Biochemist: A tyrosine with acidic neighbours marks this site on our target, a dehydrogenase from Marinobacterium. The target sequence, possibly just one domain, is: MKIQPKPSIVPLPAPRFLPRRTRTKLLPLEPCVTNSHAFHLNLLKIAYNNLTQQADFKDDQVESVNIEFLNQFASLVEAYEQHQPGAYDQGQDVLVRMVRSYPQYVHLVARDLFWLFGGECLHFMSDEEIGQFQQLDEALSEAEAQQHEVDYLQLRQAVLDPGSDTRH

The starting minibinder, 72 residues long, is: SEEEEHELEMKRELLLRRIAELLKKLEEKGDDENYARAASFYKRVAKVDVEEILKMERWFSFKFGAVEKKYQ

In silico complex, binder last:
Amino acid sequence: MKIQPKPSIVPLPAPRFLPRRTRTKLLPLEPCVTNSHAFHLNLLKIAYNNLTQQADFKDDQVESVNIEFLNQFASLVEAYEQHQPGAYDQGQDVLVRMVRSYPQYVHLVARDLFWLFGGECLHFMSDEEIGQFQQLDEALSEAEAQQHEVDYLQLRQAVLDPGSDTRH
Amino acid sequence: SEEEEHELEMKRELLLRRIAELLKKLEEKGDDENYARAASFYKRVAKVDVEEILKMERWFSFKFGAVEKKYQ
Repeated sequence: MKIQPKPSIVPLPAPRFLPRRTRTKLLPLEPCVTNSHAFHLNLLKIAYNNLTQQADFKDDQVESVNIEFLNQFASLVEAYEQHQPGAYDQGQDVLVRMVRSYPQYVHLVARDLFWLFGGECLHFMSDEEIGQFQQLDEALSEAEAQQHEVDYLQLRQAVLDPGSDTRH
Repeated sequence: SEEEEHELEMKRELLLRRIAELLKKLEEKGDDENYARAASFYKRVAKVDVEEILKMERWFSFKFGAVEKKYQ
């Protein structure tokens, strides 16, 4: 079911979060081996893009505090993309602020990002989640130590999907 | 309570030293991403309220345990 087109004045040719193109348009992942950095950058962009579609953030001029938060989030995405060391401080600040000031939108942020930035973000993760991501980090480290080719997404699915046997 | 806070501040110092040791190894190995993560964590451990230290210590062990083993 699709909504009949509204007046064609809004930017309708492509909503910012195209079902399939949104994920594939963010950044191309490296071939053969999906690296962790590119995976997390895509998660950041997806979260940002989804956030911009929410009522509090549409038309940027709604409230200055919301505009300021969007700019903070965008700055984080750029800093992480460019491998800036400060990105990990920025990530903690953005995610903590999101939980405290925008709890209704926290579901737009993949849990991986809380683990990625760590520190204060751990206040919002259960022991079970922490354990699962620890297992993922250990599996990645072991695969790299054995010089195996690593497809990060496949490794993540195998470790974080507790029903992996039923999924095969 | 003051004695408990003193014990937690001692744990903070020990954790900072542990992170600093890892930072040296990460720098020597050129592991820039983990260096940035650990450096960010170092700064946060230095600033958080003392009652957060036990959780920070646990997170460090969970997040960086594999990294510490990798560079032992």

How do they meet?

Structural biologist: None of these binders has been made or assayed, so every structure and binding effect is a prediction. The binder's second helix lies against that tyrosine, Tyr88, and the target's Asp89, Asp93 and Glu120. Its third helix meets target Trp115, Leu122 and Ile130. Residues numbered 80 or above are the target's. Each candidate is compared with its parent, the best design so far.

Biochemist: After R37K, is the binder predicted to attach better?

Structural biologist: Yes, better, and this candidate becomes the parent. Lys37, on the second helix, rests against target Tyr88 as the arginine does. Both offer the ring a long, positively charged side chain, so the contacts don't explain the gain.

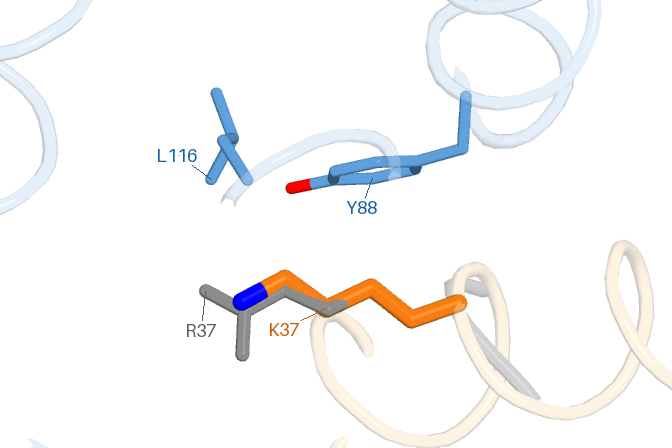
R37K beside target Tyr88 and Leu116, with the old side chain gray, the new one orange and target residues blue. Dashes in these pictures mark polar contacts in a single prediction; some don't hold up in repeat predictions, and the text doesn't count them.

Biochemist: Does K63R gain or lose predicted affinity?

Structural biologist: It loses affinity in the prediction, so Lys63 stays. This third-helix lysine lies against target Trp115 and hydrogen-bonds to its backbone. Arginine keeps both contacts and also bonds to the Leu116 backbone. Perhaps its bulkier tip fits less comfortably; an extra hydrogen bond is no guarantee of improvement.

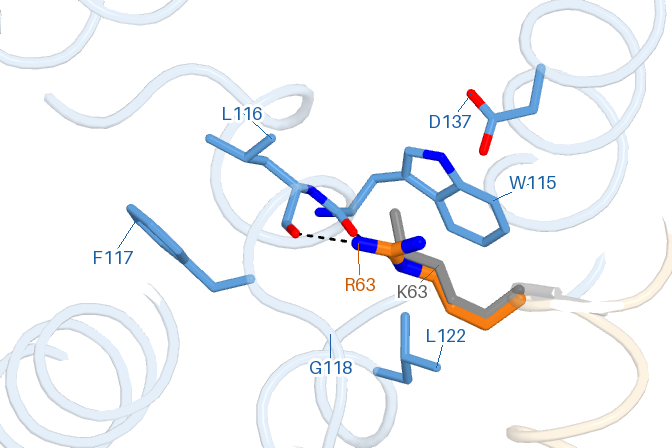
K63R with target Trp115, Leu116 and their neighbours.

Biochemist: Does the candidate with R44E, F62I and K70Y hold on more tightly?

Structural biologist: Seemingly not; its modelled grip is far looser. Binder Arg44 forms salt bridges with Asp89, Asp93 and Glu120 and a hydrogen bond with Gln92. Glutamate forfeits these and puts negative charge near Glu120. Ile62 contacts Trp115 instead of Ile130, while Tyr70 trades a salt bridge to Glu144 for contact with Ser141 and Ala145. I suspect the charge reversal, though this candidate cannot separate the three.

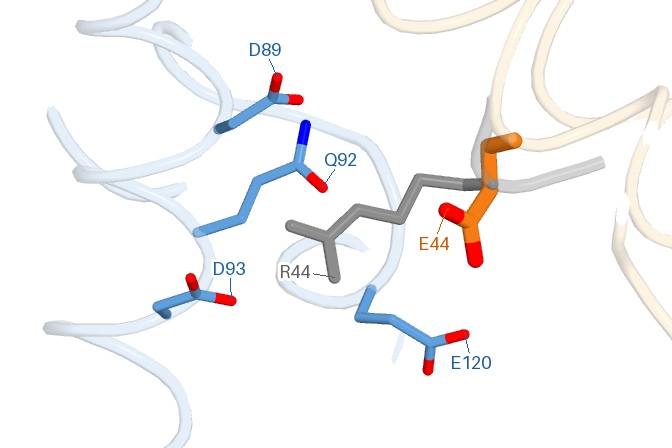
R44E among target Asp89, Gln92, Asp93 and Glu120.

Biochemist: Where does the combination of E33M, K37L and K63V land relative to the parent?

Structural biologist: Far below it, with no reliably predicted placement. In the parent, Glu33 hydrogen-bonds to Tyr88, Lys37 leans on that ring, and Lys63 bonds to the Trp115 backbone. Hydrophobic replacements would give up those hydrogen bonds, which may contribute, but the blame can't be assigned.

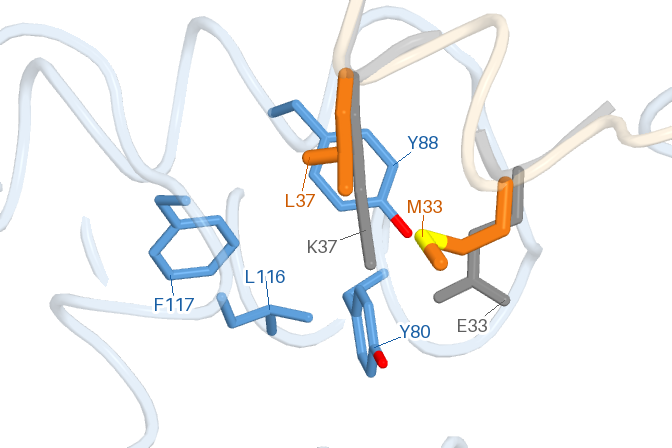
E33M and K37L laid onto the parent's pose, near target Tyr80, Tyr88, Leu116 and Phe117.

Biochemist: With A36M, W59Y and F62Q, does the binder attach better?

Structural biologist: Yes, it is predicted to attach far better, and all three carry forward. Met36 covers target Pro85 and Tyr88 as alanine does, but offers more nonpolar surface. Tyr59 keeps tryptophan's contacts with Leu122 and His123 and adds a hydrogen bond to His123. Gln62 stays against Ile130, and a backbone hydrogen bond replaces the packing with Gln134. Together these apparently outweigh losing binder Ala66's contact with Glu138 and Lys70's salt bridge to Glu144, though none earns the credit alone.

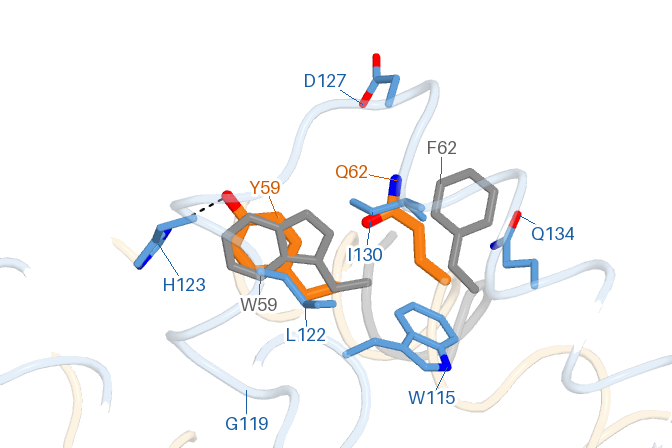
F62Q and W59Y with target Leu122, His123, Ile130 and Gln134.

Biochemist: Do S40E, Q62R and K63E together raise or lower affinity?

Structural biologist: They lower predicted affinity sharply, and the binder's position becomes uncertain. The parent's small Ser40 tucks against Tyr88 and hydrogen-bonds to Asp89 and Gln92, so glutamate could bring both crowding and repulsion. The contacts of Gln62 with Ile130 and Lys63 with Trp115 are also at stake, leaving the cause open.

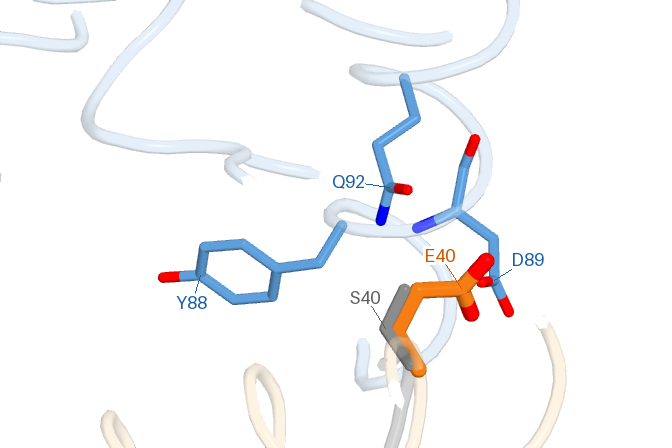
S40E laid onto the parent's pose, beside target Tyr88, Asp89 and Gln92.

Biochemist: Does E33V with S61P tighten the hold?

Structural biologist: Seemingly yes; the computed grip is tighter, making this the new parent. Val33 only grazes Tyr88, giving up glutamate's hydrogen bond. Position 61, in the third helix, has no lasting target contact either way. Binder Arg44 now also nestles against Glu120, which may reflect a small shift in seating. Still, proline usually strains a helix, and the contacts don't really account for the gain.

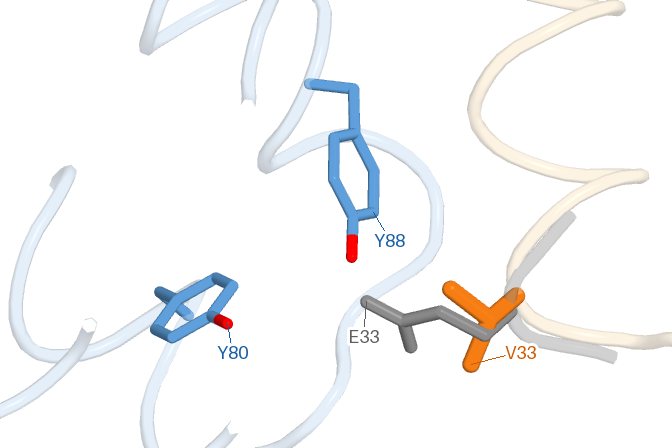
E33V near target Tyr80 and Tyr88.

Biochemist: Where does M36V fall against the parent?

Structural biologist: Far below it in the prediction. Met36 lies over target Pro85 and Tyr88, whereas valine yields no dependable bound arrangement. Lost reach is unlikely to be the whole story, since the smaller alanine also contacts both. Valine branches next to the backbone, which may suit this helix and surface poorly.

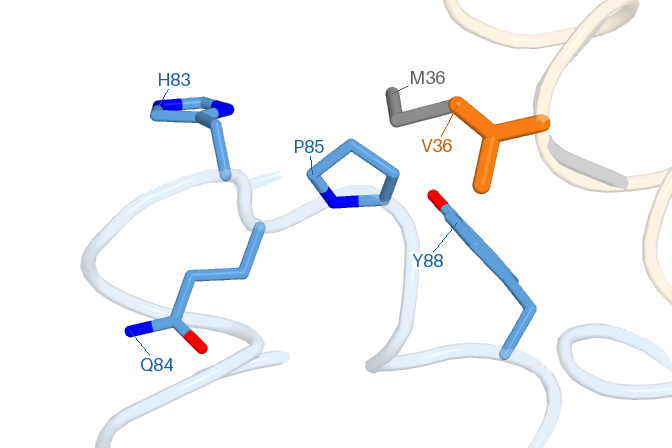
M36V laid onto the parent's pose, by target His83, Gln84, Pro85 and Tyr88.

Biochemist: Is attachment better after R44H, R58E and K63I?

Structural biologist: No, it is predicted to be much worse, with no trustworthy pose. Histidine is shorter than Arg44 and mostly neutral, a poor match for the acidic cluster. Glu58 would face Asp127, the salt-bridge partner of binder Arg58, and isoleucine's side chain cannot bond to the Trp115 backbone as Lys63 does. Any of these could matter.

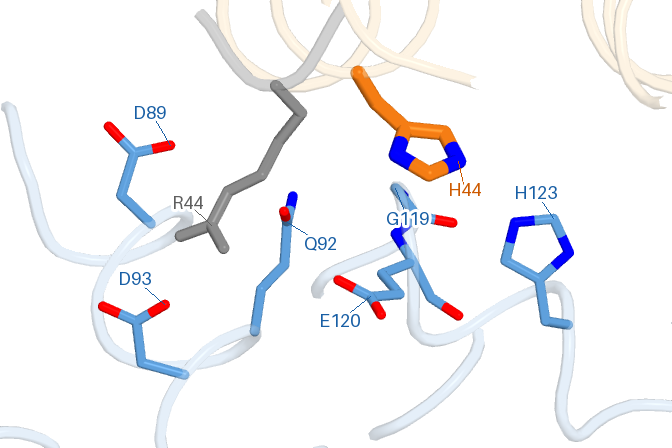
R44H with target Asp89, Gln92, Asp93 and Glu120.

Biochemist: Does R44E alone gain or lose affinity?

Structural biologist: It loses a great deal of predicted affinity. Glu44 still sits against Gly119 and Glu120, but arginine's salt bridges and hydrogen bonds are gone, and like charges now face each other. With the substitution isolated, we can infer that this acidic patch favors a positive partner.

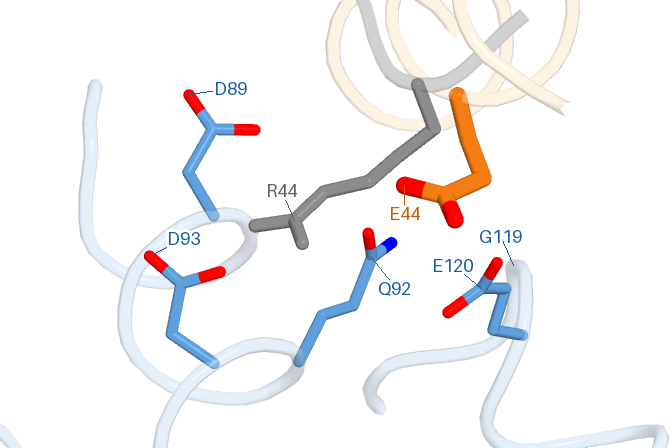
R44E facing target Asp89, Gln92, Asp93, Gly119 and Glu120.

Biochemist: Does the V48E candidate grip more tightly?

Structural biologist: Seemingly not; its modelled hold weakens greatly. Val48, in a binder loop, just brushes target Glu120. Glutamate brings a like charge close to it, and binder Arg44 stops packing against that same residue. Repulsion can apparently be costly even at the edge of the interface.

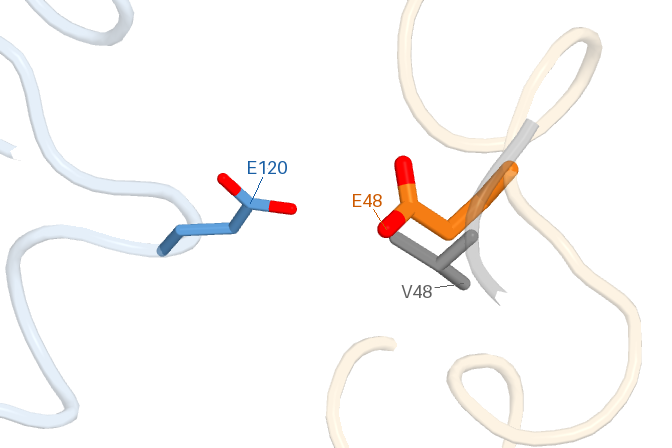
V48E next to target Glu120.

Biochemist: Where do K43Q and K63E put the binder?

Structural biologist: Far below the parent, without a convincing predicted complex. Neutral glutamine cannot keep Lys43's salt bridge to target Asp89, and glutamate cannot donate Lys63's hydrogen bond to the Trp115 backbone. Both make the binder more negative against an acidic surface, a plausible shared cause.

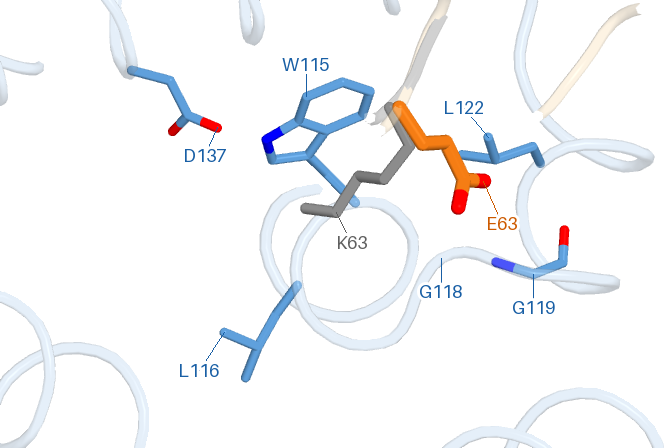
K63E laid onto the parent's pose, near target Trp115, Leu116 and Asp137.

Biochemist: Does the binder attach better with K37R, R44Y and K63D?

Structural biologist: No, far less well by prediction, and its placement is unresolved. Arg37 undoes the earlier gain beside Tyr88. Tyr44 has no positive charge for the acidic cluster, and Asp63 lacks lysine's reach and donor group for Trp115. Each is a plausible liability, but their shares are unknown.

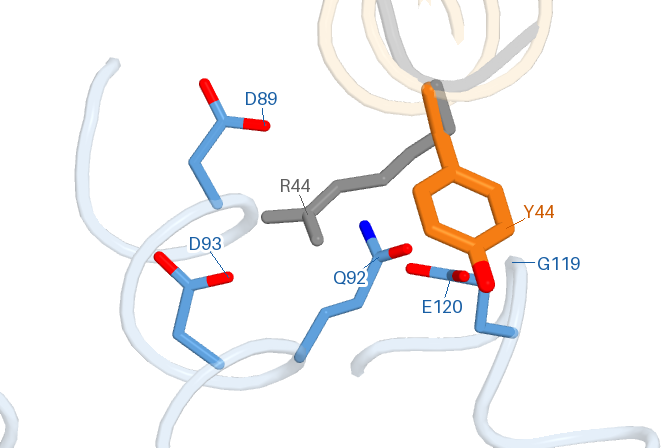
R44Y laid onto the parent's pose, among target Asp89, Gln92, Asp93 and Glu120.

Biochemist: Is affinity gained or lost with M36E and R58K?

Structural biologist: Predicted affinity falls steeply. Glu36 still touches Tyr88 but leaves Pro85, placing charge on a largely nonpolar patch. Lys58 stays positive yet hardly reaches Asp127, losing arginine's salt bridge. Binder Arg44 also loses its packing with Glu120, and a restored bridge from Lys70 to Glu144 evidently doesn't compensate. Either substitution could be responsible.

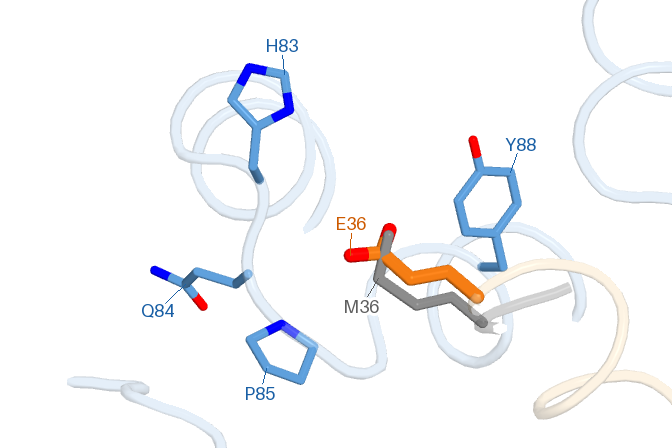
M36E by target His83, Gln84, Pro85 and Tyr88.

Biochemist: Do M36I, K37R and S40N give a firmer hold?

Structural biologist: Seemingly not; the expected grip is far weaker, and no clear binding mode emerges. All three parent residues lie against target Tyr88. Isoleucine branches as valine does, Arg37 reverses a favorable change, and asparagine may be too large for serine's place by Asp89 and Gln92. Their effects can't be separated here.

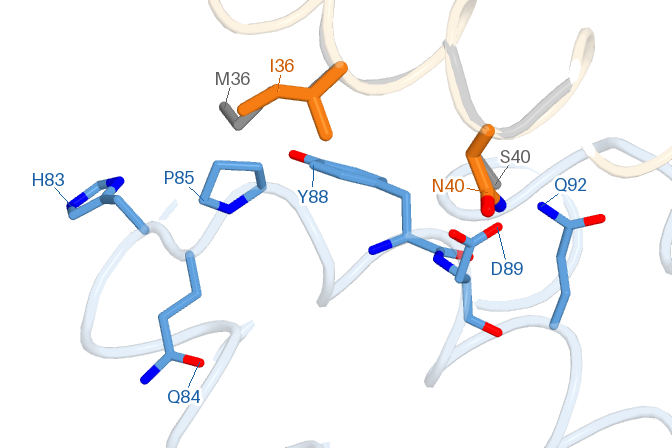
S40N and M36I laid onto the parent's pose, with target Pro85, Tyr88, Asp89 and Gln92.

Biochemist: Where does A66R land?

Structural biologist: On par in the prediction, so the parent stays. Ala66, on the third helix, scarcely meets target Glu138. Arginine lies along it and hydrogen-bonds to Ser141. Those contacts may only repay the cost of ordering a flexible side chain and drawing it out of water.

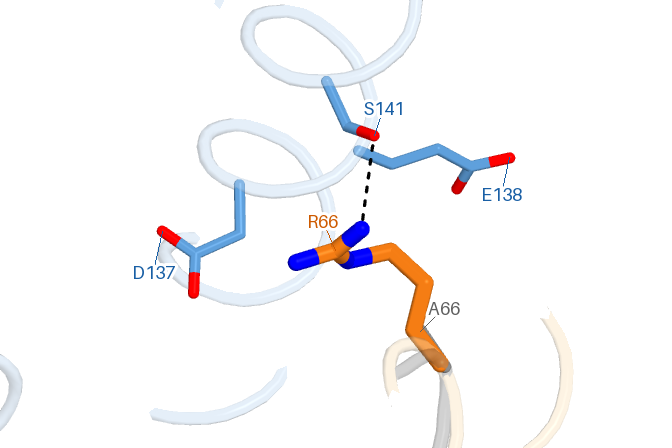
A66R with target Asp137, Glu138 and Ser141.

Biochemist: After Y59E, does the binder attach better?

Structural biologist: No, predicted attachment is far poorer, with no well-defined pose. Tyr59 covers target Leu122 and His123 and hydrogen-bonds to the histidine. Tryptophan covers them too, so the likely problem is exchanging an aromatic ring for a smaller, charged group.

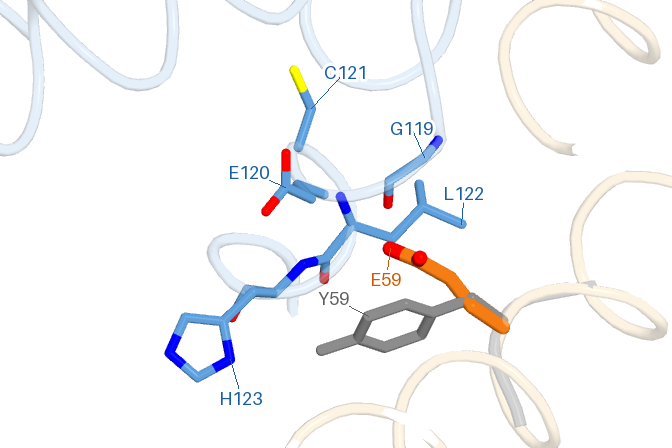
Y59E laid onto the parent's pose, near target Glu120, Leu122 and His123.

Biochemist: Which design is best overall?

Structural biologist: The one carrying E33V, A36M, R37K, W59Y, S61P and F62Q. It is predicted to bind far better than the start, with a confidently modelled interface. Its sequence is: SEEEEHELEMKRELLLRRIAELLKKLEEKGDDVNYMKAASFYKRVAKVDVEEILKMERYFPQKFGAVEKKYQ

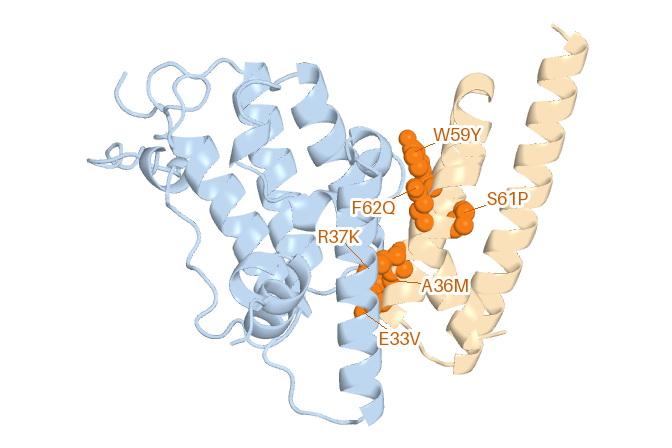
The whole final complex, target pale blue and binder pale orange, with side chains that differ from the start as orange spheres.

Biochemist: So what does this target want from a binder?

Structural biologist: The predictions favor positive charge toward its acidic residues and well-fitted packing beside them. On the binder's second helix, that means Arg44 reaching Asp89, Asp93 and Glu120, flexible Met36 over Pro85 and Tyr88, and lysine rather than arginine at 37. On the third, it means an aromatic residue such as Tyr59 against Leu122 and His123, and Lys63 at Trp115, where even arginine does worse. Small, polar Ser40, the salt bridges from Lys43 and Arg58, and Gln62 against Ile130 look useful too, although those positions change only in combinations.

The predictions disfavor glutamate at 44, 48 or 59 and a branched residue like valine at 36. More broadly, they argue against adding negative charge to the binding face, especially near target Glu120.